Editing an antibody against a TrpR-like protein

The target was the TrpR-like protein YerC/YecD from Ruminococcus.

Target sequence: MKKERQNADQEALFEAILTLRSPEECYAFFKDLCTYQELNAMAQRLQVAKMLHSGHVFHEIVEETGASTATISRVNRAIKDGCDGYQIIFDRTESPEPPKE

Starting antibody Fv, numbered sequentially along each chain: VH: EVQLQESGPSLVKPSQTLSLTCSVTGDSISRYAWSWIRKFPGNKLEYMGYINQGGIPYYHPSLKSRISITRDTSKNQHYLQLSSVTTEDTATYYCANRQGFYWGEGTLVTVSA VL: DIVLTQSPATLSVTPGDSVSLSCRASQSVIISLHWYQQKSHESPRLLIKYINERASGIPSRFSGSGSGTDFTLSINSVETEDFGMYFCQQRHKHVYTFGGGTKLEIK

Predicted structure:
Amino acid sequence: MKKERQNADQEALFEAILTLRSPEECYAFFKDLCTYQELNAMAQRLQVAKMLHSGHVFHEIVEETGASTATISRVNRAIKDGCDGYQIIFDRTESPEPPKE
Amino acid sequence: EVQLQESGPSLVKPSQTLSLTCSVTGDSISRYAWSWIRKFPGNKLEYMGYINQGGIPYYHPSLKSRISITRDTSKNQHYLQLSSVTTEDTATYYCANRQGFYWGEGTLVTVSA
Amino acid sequence: DIVLTQSPATLSVTPGDSVSLSCRASQSVIISLHWYQQKSHESPRLLIKYINERASGIPSRFSGSGSGTDFTLSINSVETEDFGMYFCQQRHKHVYTFGGGTKLEIK
């Protein structure tokens, strides 16, 4: 029951996030949901992932983001061995699809 | 608009290295990750590998000892090298971006004595 | 490596029929399952990305579904230009693999 309820609670969170329609709504919701430290940590992990995706080495990422090497290593493992969660975001935000043929 | 064109020899002898070029027009190759895919006789596709936006290659494990994917951003080209070819490497070779939106026309390479 | 098994190998239909093509993975695939079409003498064409998202310019008669190990490409009311090969593709740890393909042909 606890594992199934925790999964259902996660699904409810994801459905709530999927209703957000603008960066302004995202800011309002995540500011209410998260502490300052939690939100900044998530934003830092995304910046780390973007830099790893672009081929930056660890010391450059430390200099630009201030992330620890432990954080960078964990993000790197998620990119290499995870669920492709970063990759779907990169695919949708980087290069646009060609227009309809 | 982004366009891709494969070029290279159509006939390669066994044990030689197959070398192909993908020429890209319409955008900088540094904005994309680039793949090589081949189609064997019998309509089977194999994803050979890709090079990411940062120039890091990733290869199918079955090819790792023989394959090299590289790029030259100043020429807006990316390349495939496949060493020690056999007749089993006869296929149509395609270049594409990793996401699969842009494809070359493909080039048939025959490996024959 | 994850093996993708497509069935049937050949599917013969009349234009106007609705069809489903199966792709089964040897291990669970979370989101990186894609579908390609390849007609004779053409390059592959991306149809569906990430299980169910149509690529730009793909007609709404194409749809994808599934989860875990079982995935389906559906074509509602097949048109004459739809005949050809269909491949599923997955990504795992930066390695992409294709299924063996399903040939969609006119009855």

All structures and binding effects described here were computed, not measured.

The first round tried light-chain A55V in CDR-L2. Modelled with the target, the variant was seemingly a weaker binder, and the starting design remained the incumbent. Ala55 had only grazed the target's Glu97, and with valine the complex could not be placed reliably. So faint a contact does little to explain the loss.

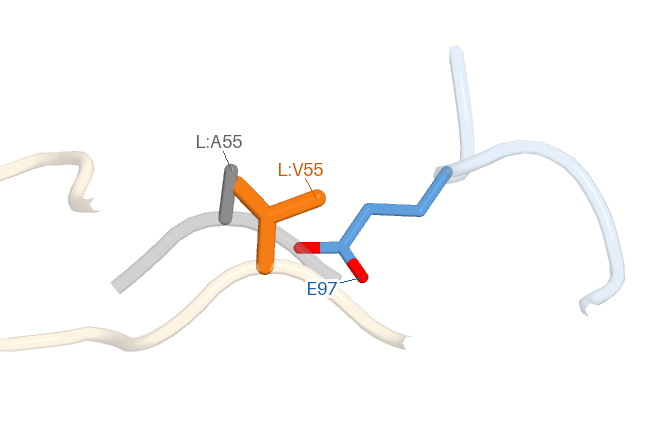
Light-chain A55V near the target's Glu97, with the old side chain gray, the new one orange and target residues blue. Here and below, any dashes link polar atoms that lie close in one sampled model; a bond that most other predictions lack is treated as absent in the text.

With light-chain E53H, also in CDR-L2, the predicted hold on the target loosened sharply. Glu53 had formed a salt bridge with the target's Arg92, and the variant had no dependable pose. Histidine carries no negative charge to offer arginine, a likely reason for the loss.

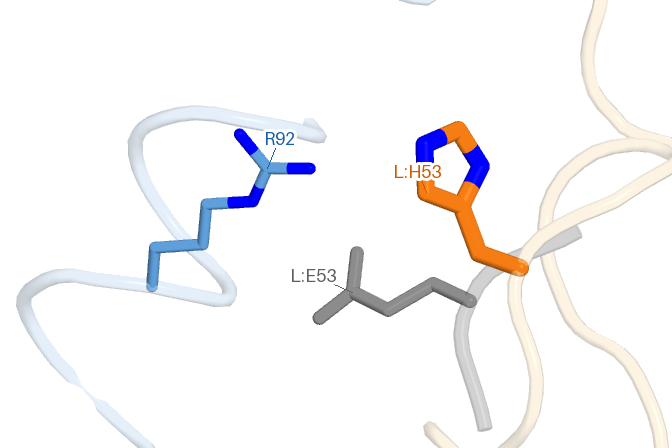
Light-chain E53H beside the target's Arg92.

Light-chain S56G, further along that loop, was computed to be roughly affinity-neutral and was not adopted. Ser56 had packed against the target's Glu97 and hydrogen-bonded to the backbone of its Pro98. Glycine lost both contacts but kept a bond from its own backbone to Glu97, suggesting that the side chain mattered little.

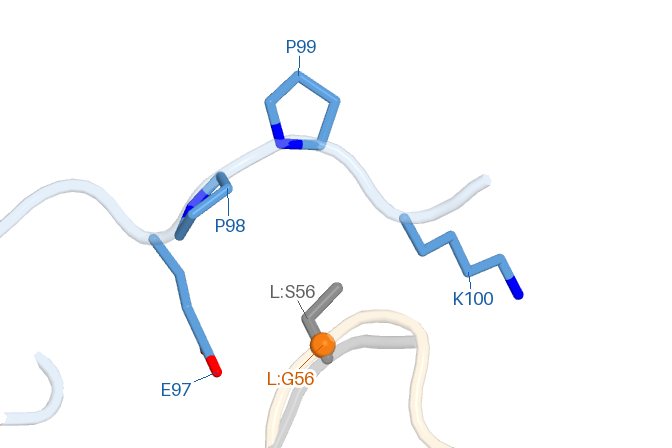
Light-chain S56G with target residues Glu97, Pro98, Pro99 and Lys100.

The light-chain I30F variant, in CDR-L1, was a stronger binder in the model and became the incumbent. Ile30 had rested against the target's Cys83, whereas Phe30 lay on its Ile88, a natural hydrophobic partner for an aromatic ring. Light-chain Arg91 also traded a hydrogen bond to the target's Gln87 for a salt bridge to its Asp91, and heavy-chain Gly54 gained a backbone bond to the target's His53. The benefit may therefore have extended beyond the ring itself.

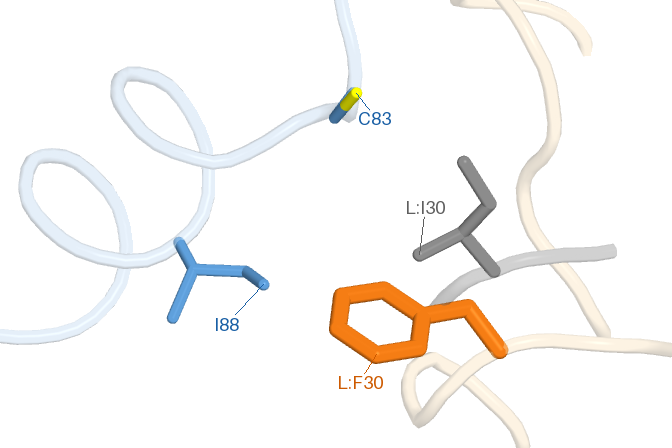
Light-chain I30F with the target's Cys83 and Ile88.

With heavy-chain R98Y and Q99L in CDR-H3, plus light-chain Y50K in CDR-L2, the predicted grip slackened greatly. All three original residues had engaged the target's Asp91, Arg98 through a salt bridge and the others through hydrogen bonds and packing. No trustworthy pose emerged. Disrupting that cluster probably hurt, though no single edit could be blamed.

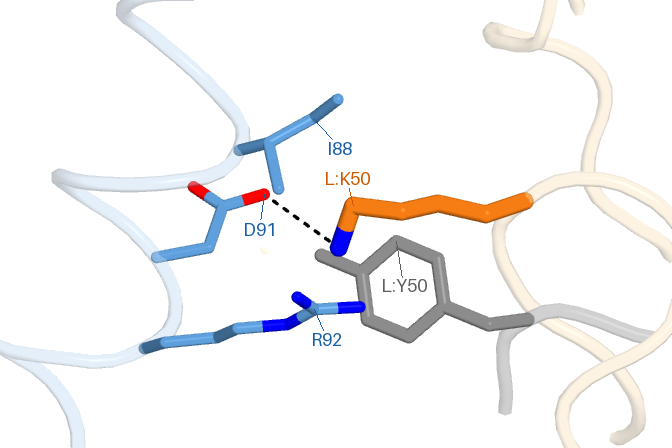
Light-chain Y50K with the target's Ile88, Asp91 and Arg92.

The next round tried heavy-chain R98N alone, an edit predicted to reduce affinity. Arginine's salt bridge to the target's Asp91 disappeared, and the short, neutral asparagine made no lasting contact. Both reach and positive charge appeared useful here.

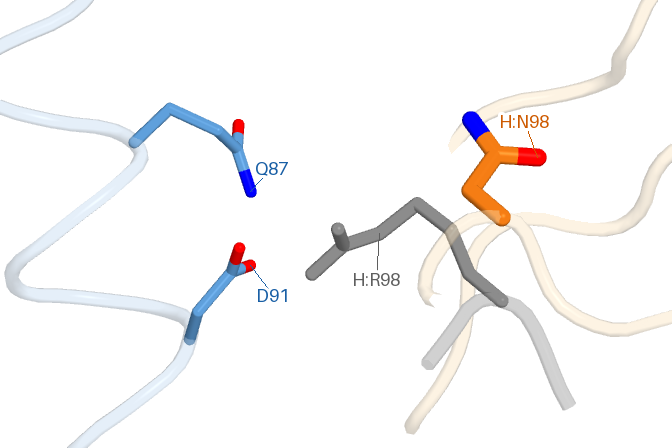
Heavy-chain R98N near the target's Gln87 and Asp91.

The light-chain K49Y variant, a framework edit, also seemed a weaker binder when modelled. Lys49 had formed a salt bridge with the target's Glu97, while tyrosine found no steady partner. New contacts elsewhere evidently did not make up for losing that charge pair and several heavy-chain hydrogen bonds.

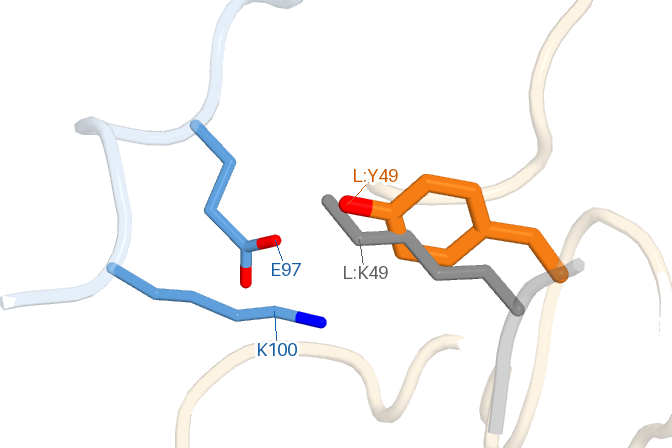
Light-chain K49Y with the target's Glu97 and Lys100.

With heavy-chain Q53N and G54Y in CDR-H2, together with light-chain Y50V, the computed hold became much looser. Gln53 had hydrogen-bonded to the target's His53 and Glu94, Gly54 to the backbone of that same histidine, and Tyr50 to the target's Asp91. The variant's position on the target was uncertain, and the three effects could not be separated.

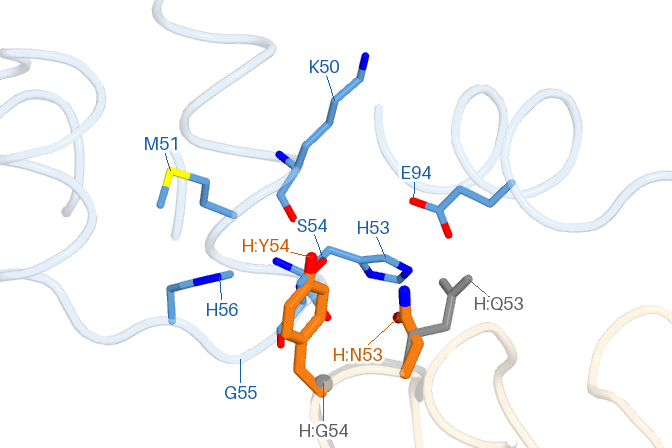
Heavy-chain G54Y and Q53N, laid onto the earlier design's pose, with the target's Lys50, Met51, His53, Ser54, Gly55, His56 and Glu94.

Heavy-chain Q53I was predicted to enhance affinity, and it gave the new incumbent. Glutamine's hydrogen bonds to the target's His53 and Glu94 were replaced by isoleucine packing against both. Exposed hydrogen bonds compete with water and often add little, so nonpolar contact with the histidine ring may have been worth more.

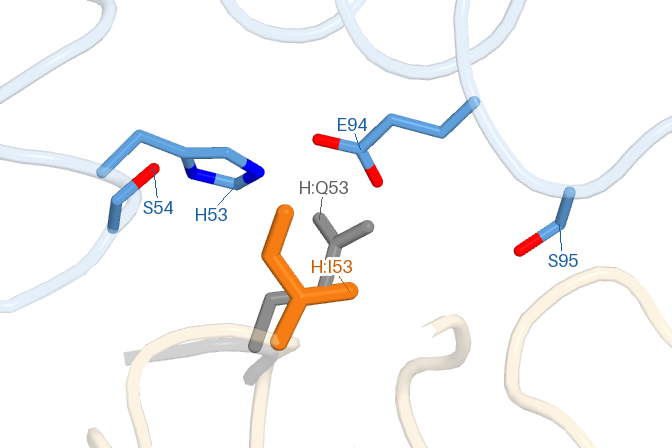
Heavy-chain Q53I with the target's His53, Ser54, Glu94 and Ser95.

The light-chain R91F variant, in CDR-L3, looked a far weaker binder in the modelled complex. Arg91 had formed salt bridges with both Asp84 and Asp91 of the target. Phenylalanine packed against the target's Asp84 and Gln87 but could pair with neither charge, so filling the space was apparently not enough.

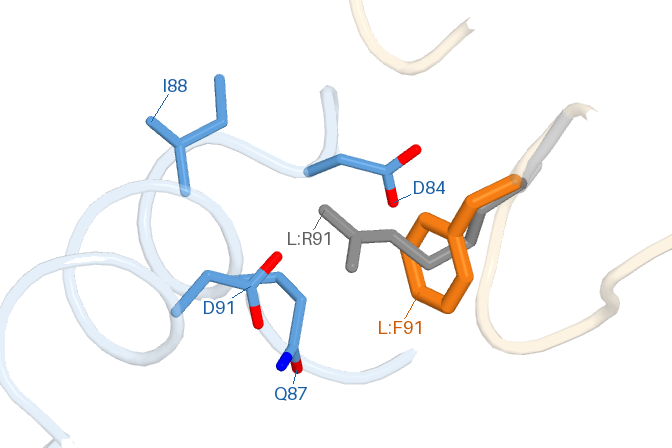
Light-chain R91F among the target's Asp84, Gln87, Ile88 and Asp91.

With heavy-chain N52D in CDR-H2, the predicted hold weakened markedly. Asn52 had packed on the target's His53 and hydrogen-bonded to its backbone, while aspartate kept no stable contact. Though similar in shape, aspartate adds a charge and lacks the amide that donates hydrogen bonds, and either difference could have mattered.

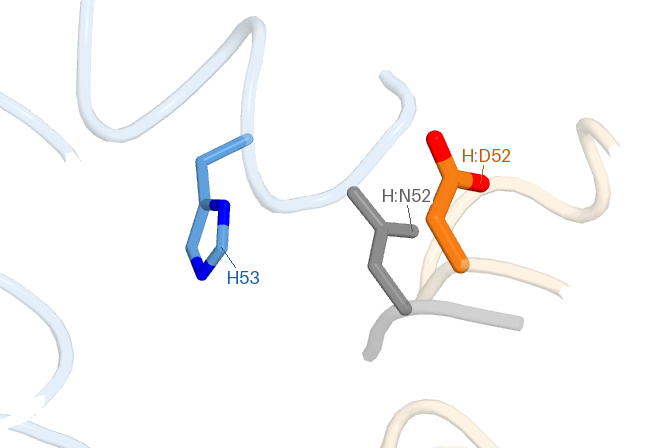
Heavy-chain N52D beside the target's His53.

Heavy-chain Y58F, in the same loop, brought a large drop in computed affinity. Tyr58 had only brushed the target's Ile79, phenylalanine made no consistent contact, and heavy-chain Asn52 stopped packing on the target's His53. These small shifts do not explain why removing a hydroxyl cost so much.

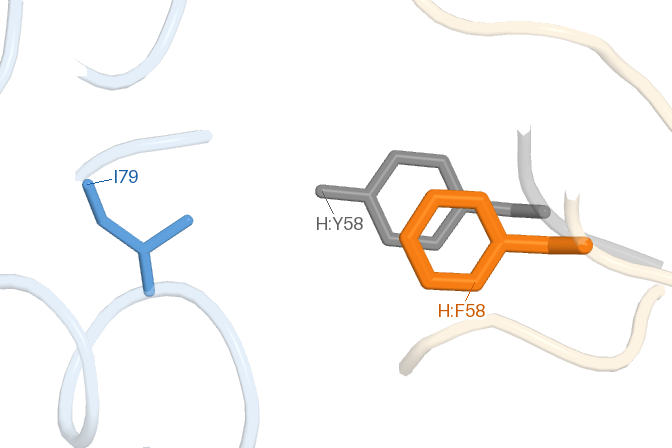
Heavy-chain Y58F near the target's Ile79.

The light-chain S32N variant, in CDR-L1, was modelled as a much weaker binder. Ser32 had hydrogen-bonded to the target's Asp84, and with asparagine no reliable pose was found. Asparagine can donate such a bond too, so its extra bulk or different geometry may have been the trouble.

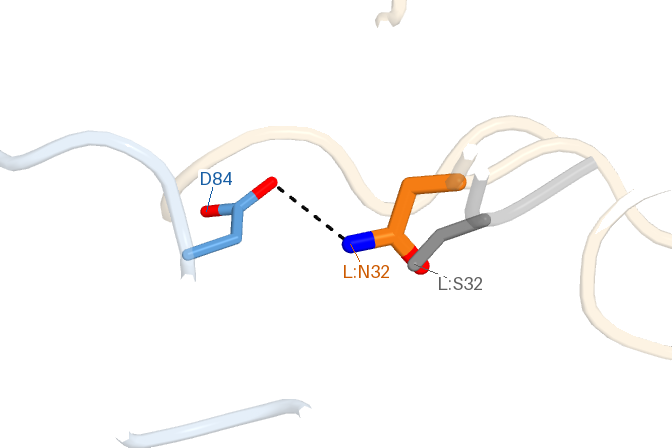
Light-chain S32N beside the target's Asp84.

With light-chain R91K, the predicted grip loosened severely. Lysine kept the salt bridge to the target's Asp84 but lost arginine's bridge to Asp91 and its packing on Gln87. Taken with R91F, this suggested that the site needed more than positive charge: arginine's long, forked side chain could serve both aspartates at once.

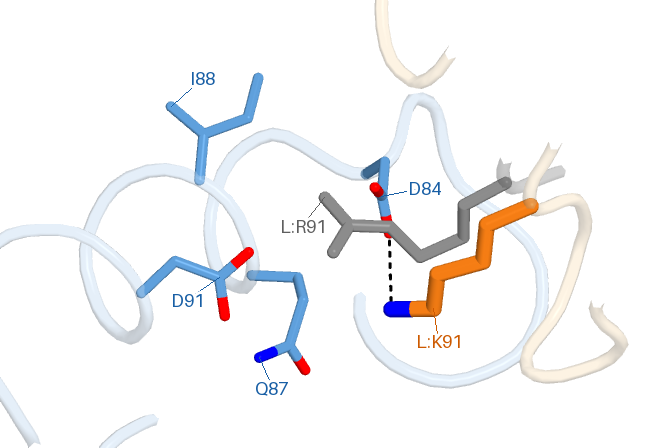
Light-chain R91K among the target's Asp84, Gln87, Ile88 and Asp91.

Light-chain S32D was predicted to reduce affinity greatly, and the complex could not be modelled with any certainty. The edit replaced a hydroxyl bonded to the target's Asp84 with a larger, negatively charged group. Repulsion may have added to the poor fit suspected for asparagine.

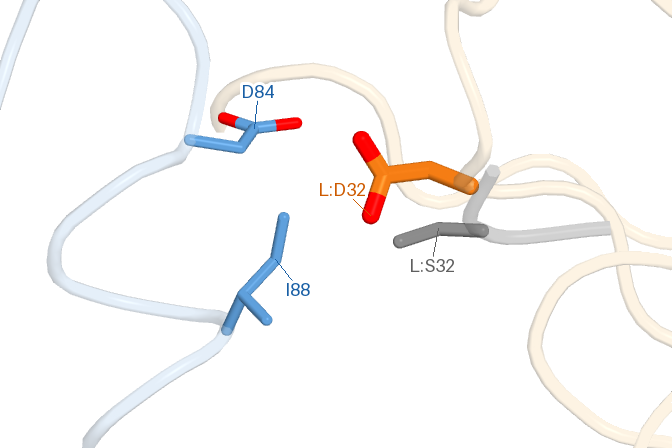
Light-chain S32D with the target's Asp84 and Ile88.

The heavy-chain G54Y variant, this time without other edits, appeared far weaker in the model. Tyrosine packed on the target's His53 and Ser54, but glycine's backbone bond to His53 was gone, and heavy-chain Asn52 and Ile53 both lost their packing on that histidine. The bulky ring probably kept the loop from sitting close.

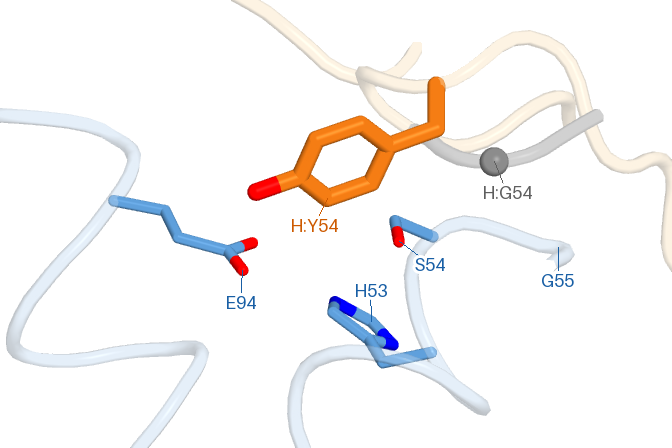
Heavy-chain G54Y with the target's His53, Ser54, Gly55 and Glu94.

With heavy-chain F101Y in CDR-H3, light-chain I31V in CDR-L1 and light-chain K93Q in CDR-L3, the predicted hold tightened, and this variant became the incumbent. Tyr101 still packed on the target's Glu97 and Pro98, and Val31 on its Ile88. Gln93 kept lysine's packing on the target's Asp81, and added hydrogen bonds to the backbone of Asp81 and Gly82 and from its own backbone to Asp84. Heavy-chain Asn52, meanwhile, lost its contacts with the target's His53. The new bonds offer a plausible explanation, but none of the edits was tested alone.

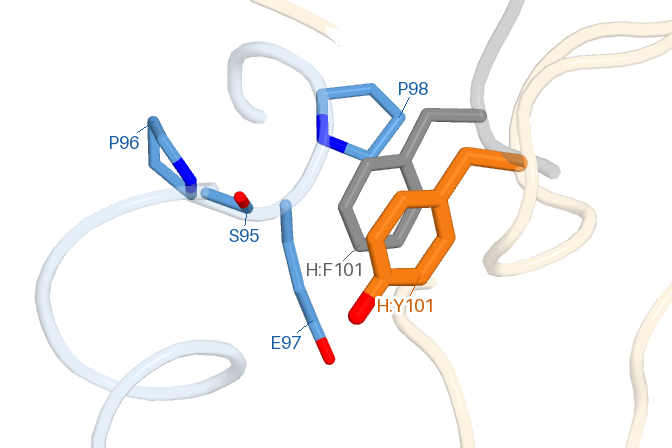
Heavy-chain F101Y with the target's Ser95, Pro96, Glu97 and Pro98.

Light-chain S32K lowered the computed affinity by a wide margin. Despite its complementary charge, lysine merely packed against the target's Asp84, where serine had hydrogen-bonded, and light-chain His92 lost its own contacts with that aspartate. Neutral, negative and positive replacements had all fared badly, and all were larger than serine, which pointed to a tight space.

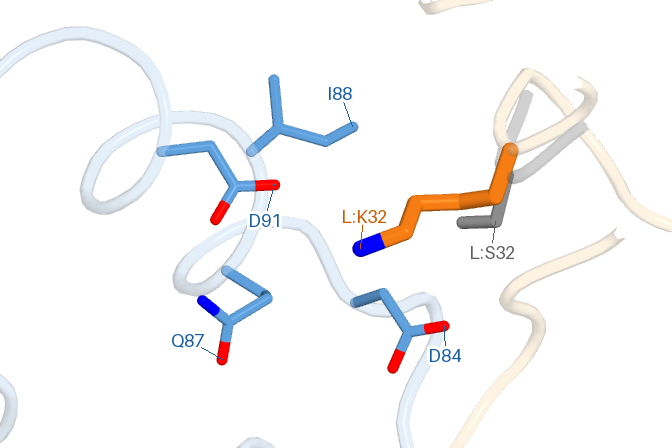
Light-chain S32K with the target's Asp84, Gln87, Ile88 and Asp91.

The best design overall carried heavy-chain Q53I and F101Y with light-chain I30F, I31V and K93Q. It was predicted to bind far better than the start, with a confidently modelled interface.

Final sequence: VH: EVQLQESGPSLVKPSQTLSLTCSVTGDSISRYAWSWIRKFPGNKLEYMGYINIGGIPYYHPSLKSRISITRDTSKNQHYLQLSSVTTEDTATYYCANRQGYYWGEGTLVTVSA VL: DIVLTQSPATLSVTPGDSVSLSCRASQSVFVSLHWYQQKSHESPRLLIKYINERASGIPSRFSGSGSGTDFTLSINSVETEDFGMYFCQQRHQHVYTFGGGTKLEIK

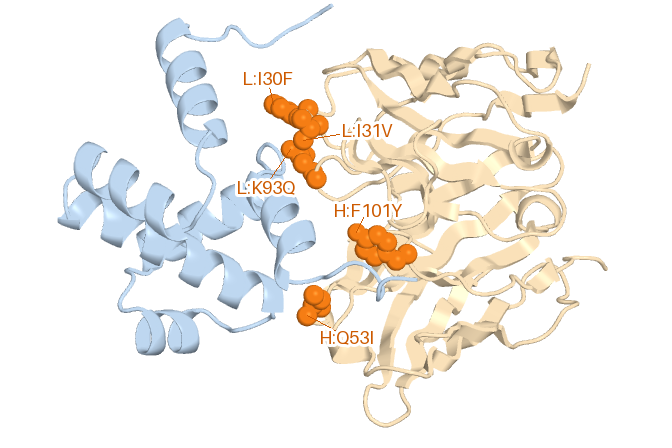
The whole final complex, with the target pale blue, the binder pale orange and side chains that differ from the start as orange spheres.

The predictions favored a binder that met this target's charges with well-fitted partners. The target's Asp84 and Asp91 were best served by arginine at light-chain 91, although its salt bridges were not evident in the final model. Asp84 also favored a small serine at light-chain 32, and Asp91 an arginine at heavy-chain 98. Light-chain Tyr50 bonded to Asp91 as well, but was never edited alone. The target's Glu97 favored lysine at light-chain 49, and its Arg92 glutamate at light-chain 53.

Around those polar contacts, the models preferred phenylalanine at light-chain 30, by the target's Cys83 and Ile88, and isoleucine at heavy-chain 53 against the target's His53. The best design also placed an aromatic ring at heavy-chain 101 on the target's Pro98, and glutamine at light-chain 93 along the backbone of its Asp81 and Gly82. The predictions argued against removing the charge pairs, enlarging light-chain Ser32 or heavy-chain Gly54, and assuming that a conservative swap is harmless, as heavy-chain N52D and Y58F and light-chain A55V and R91K all illustrated.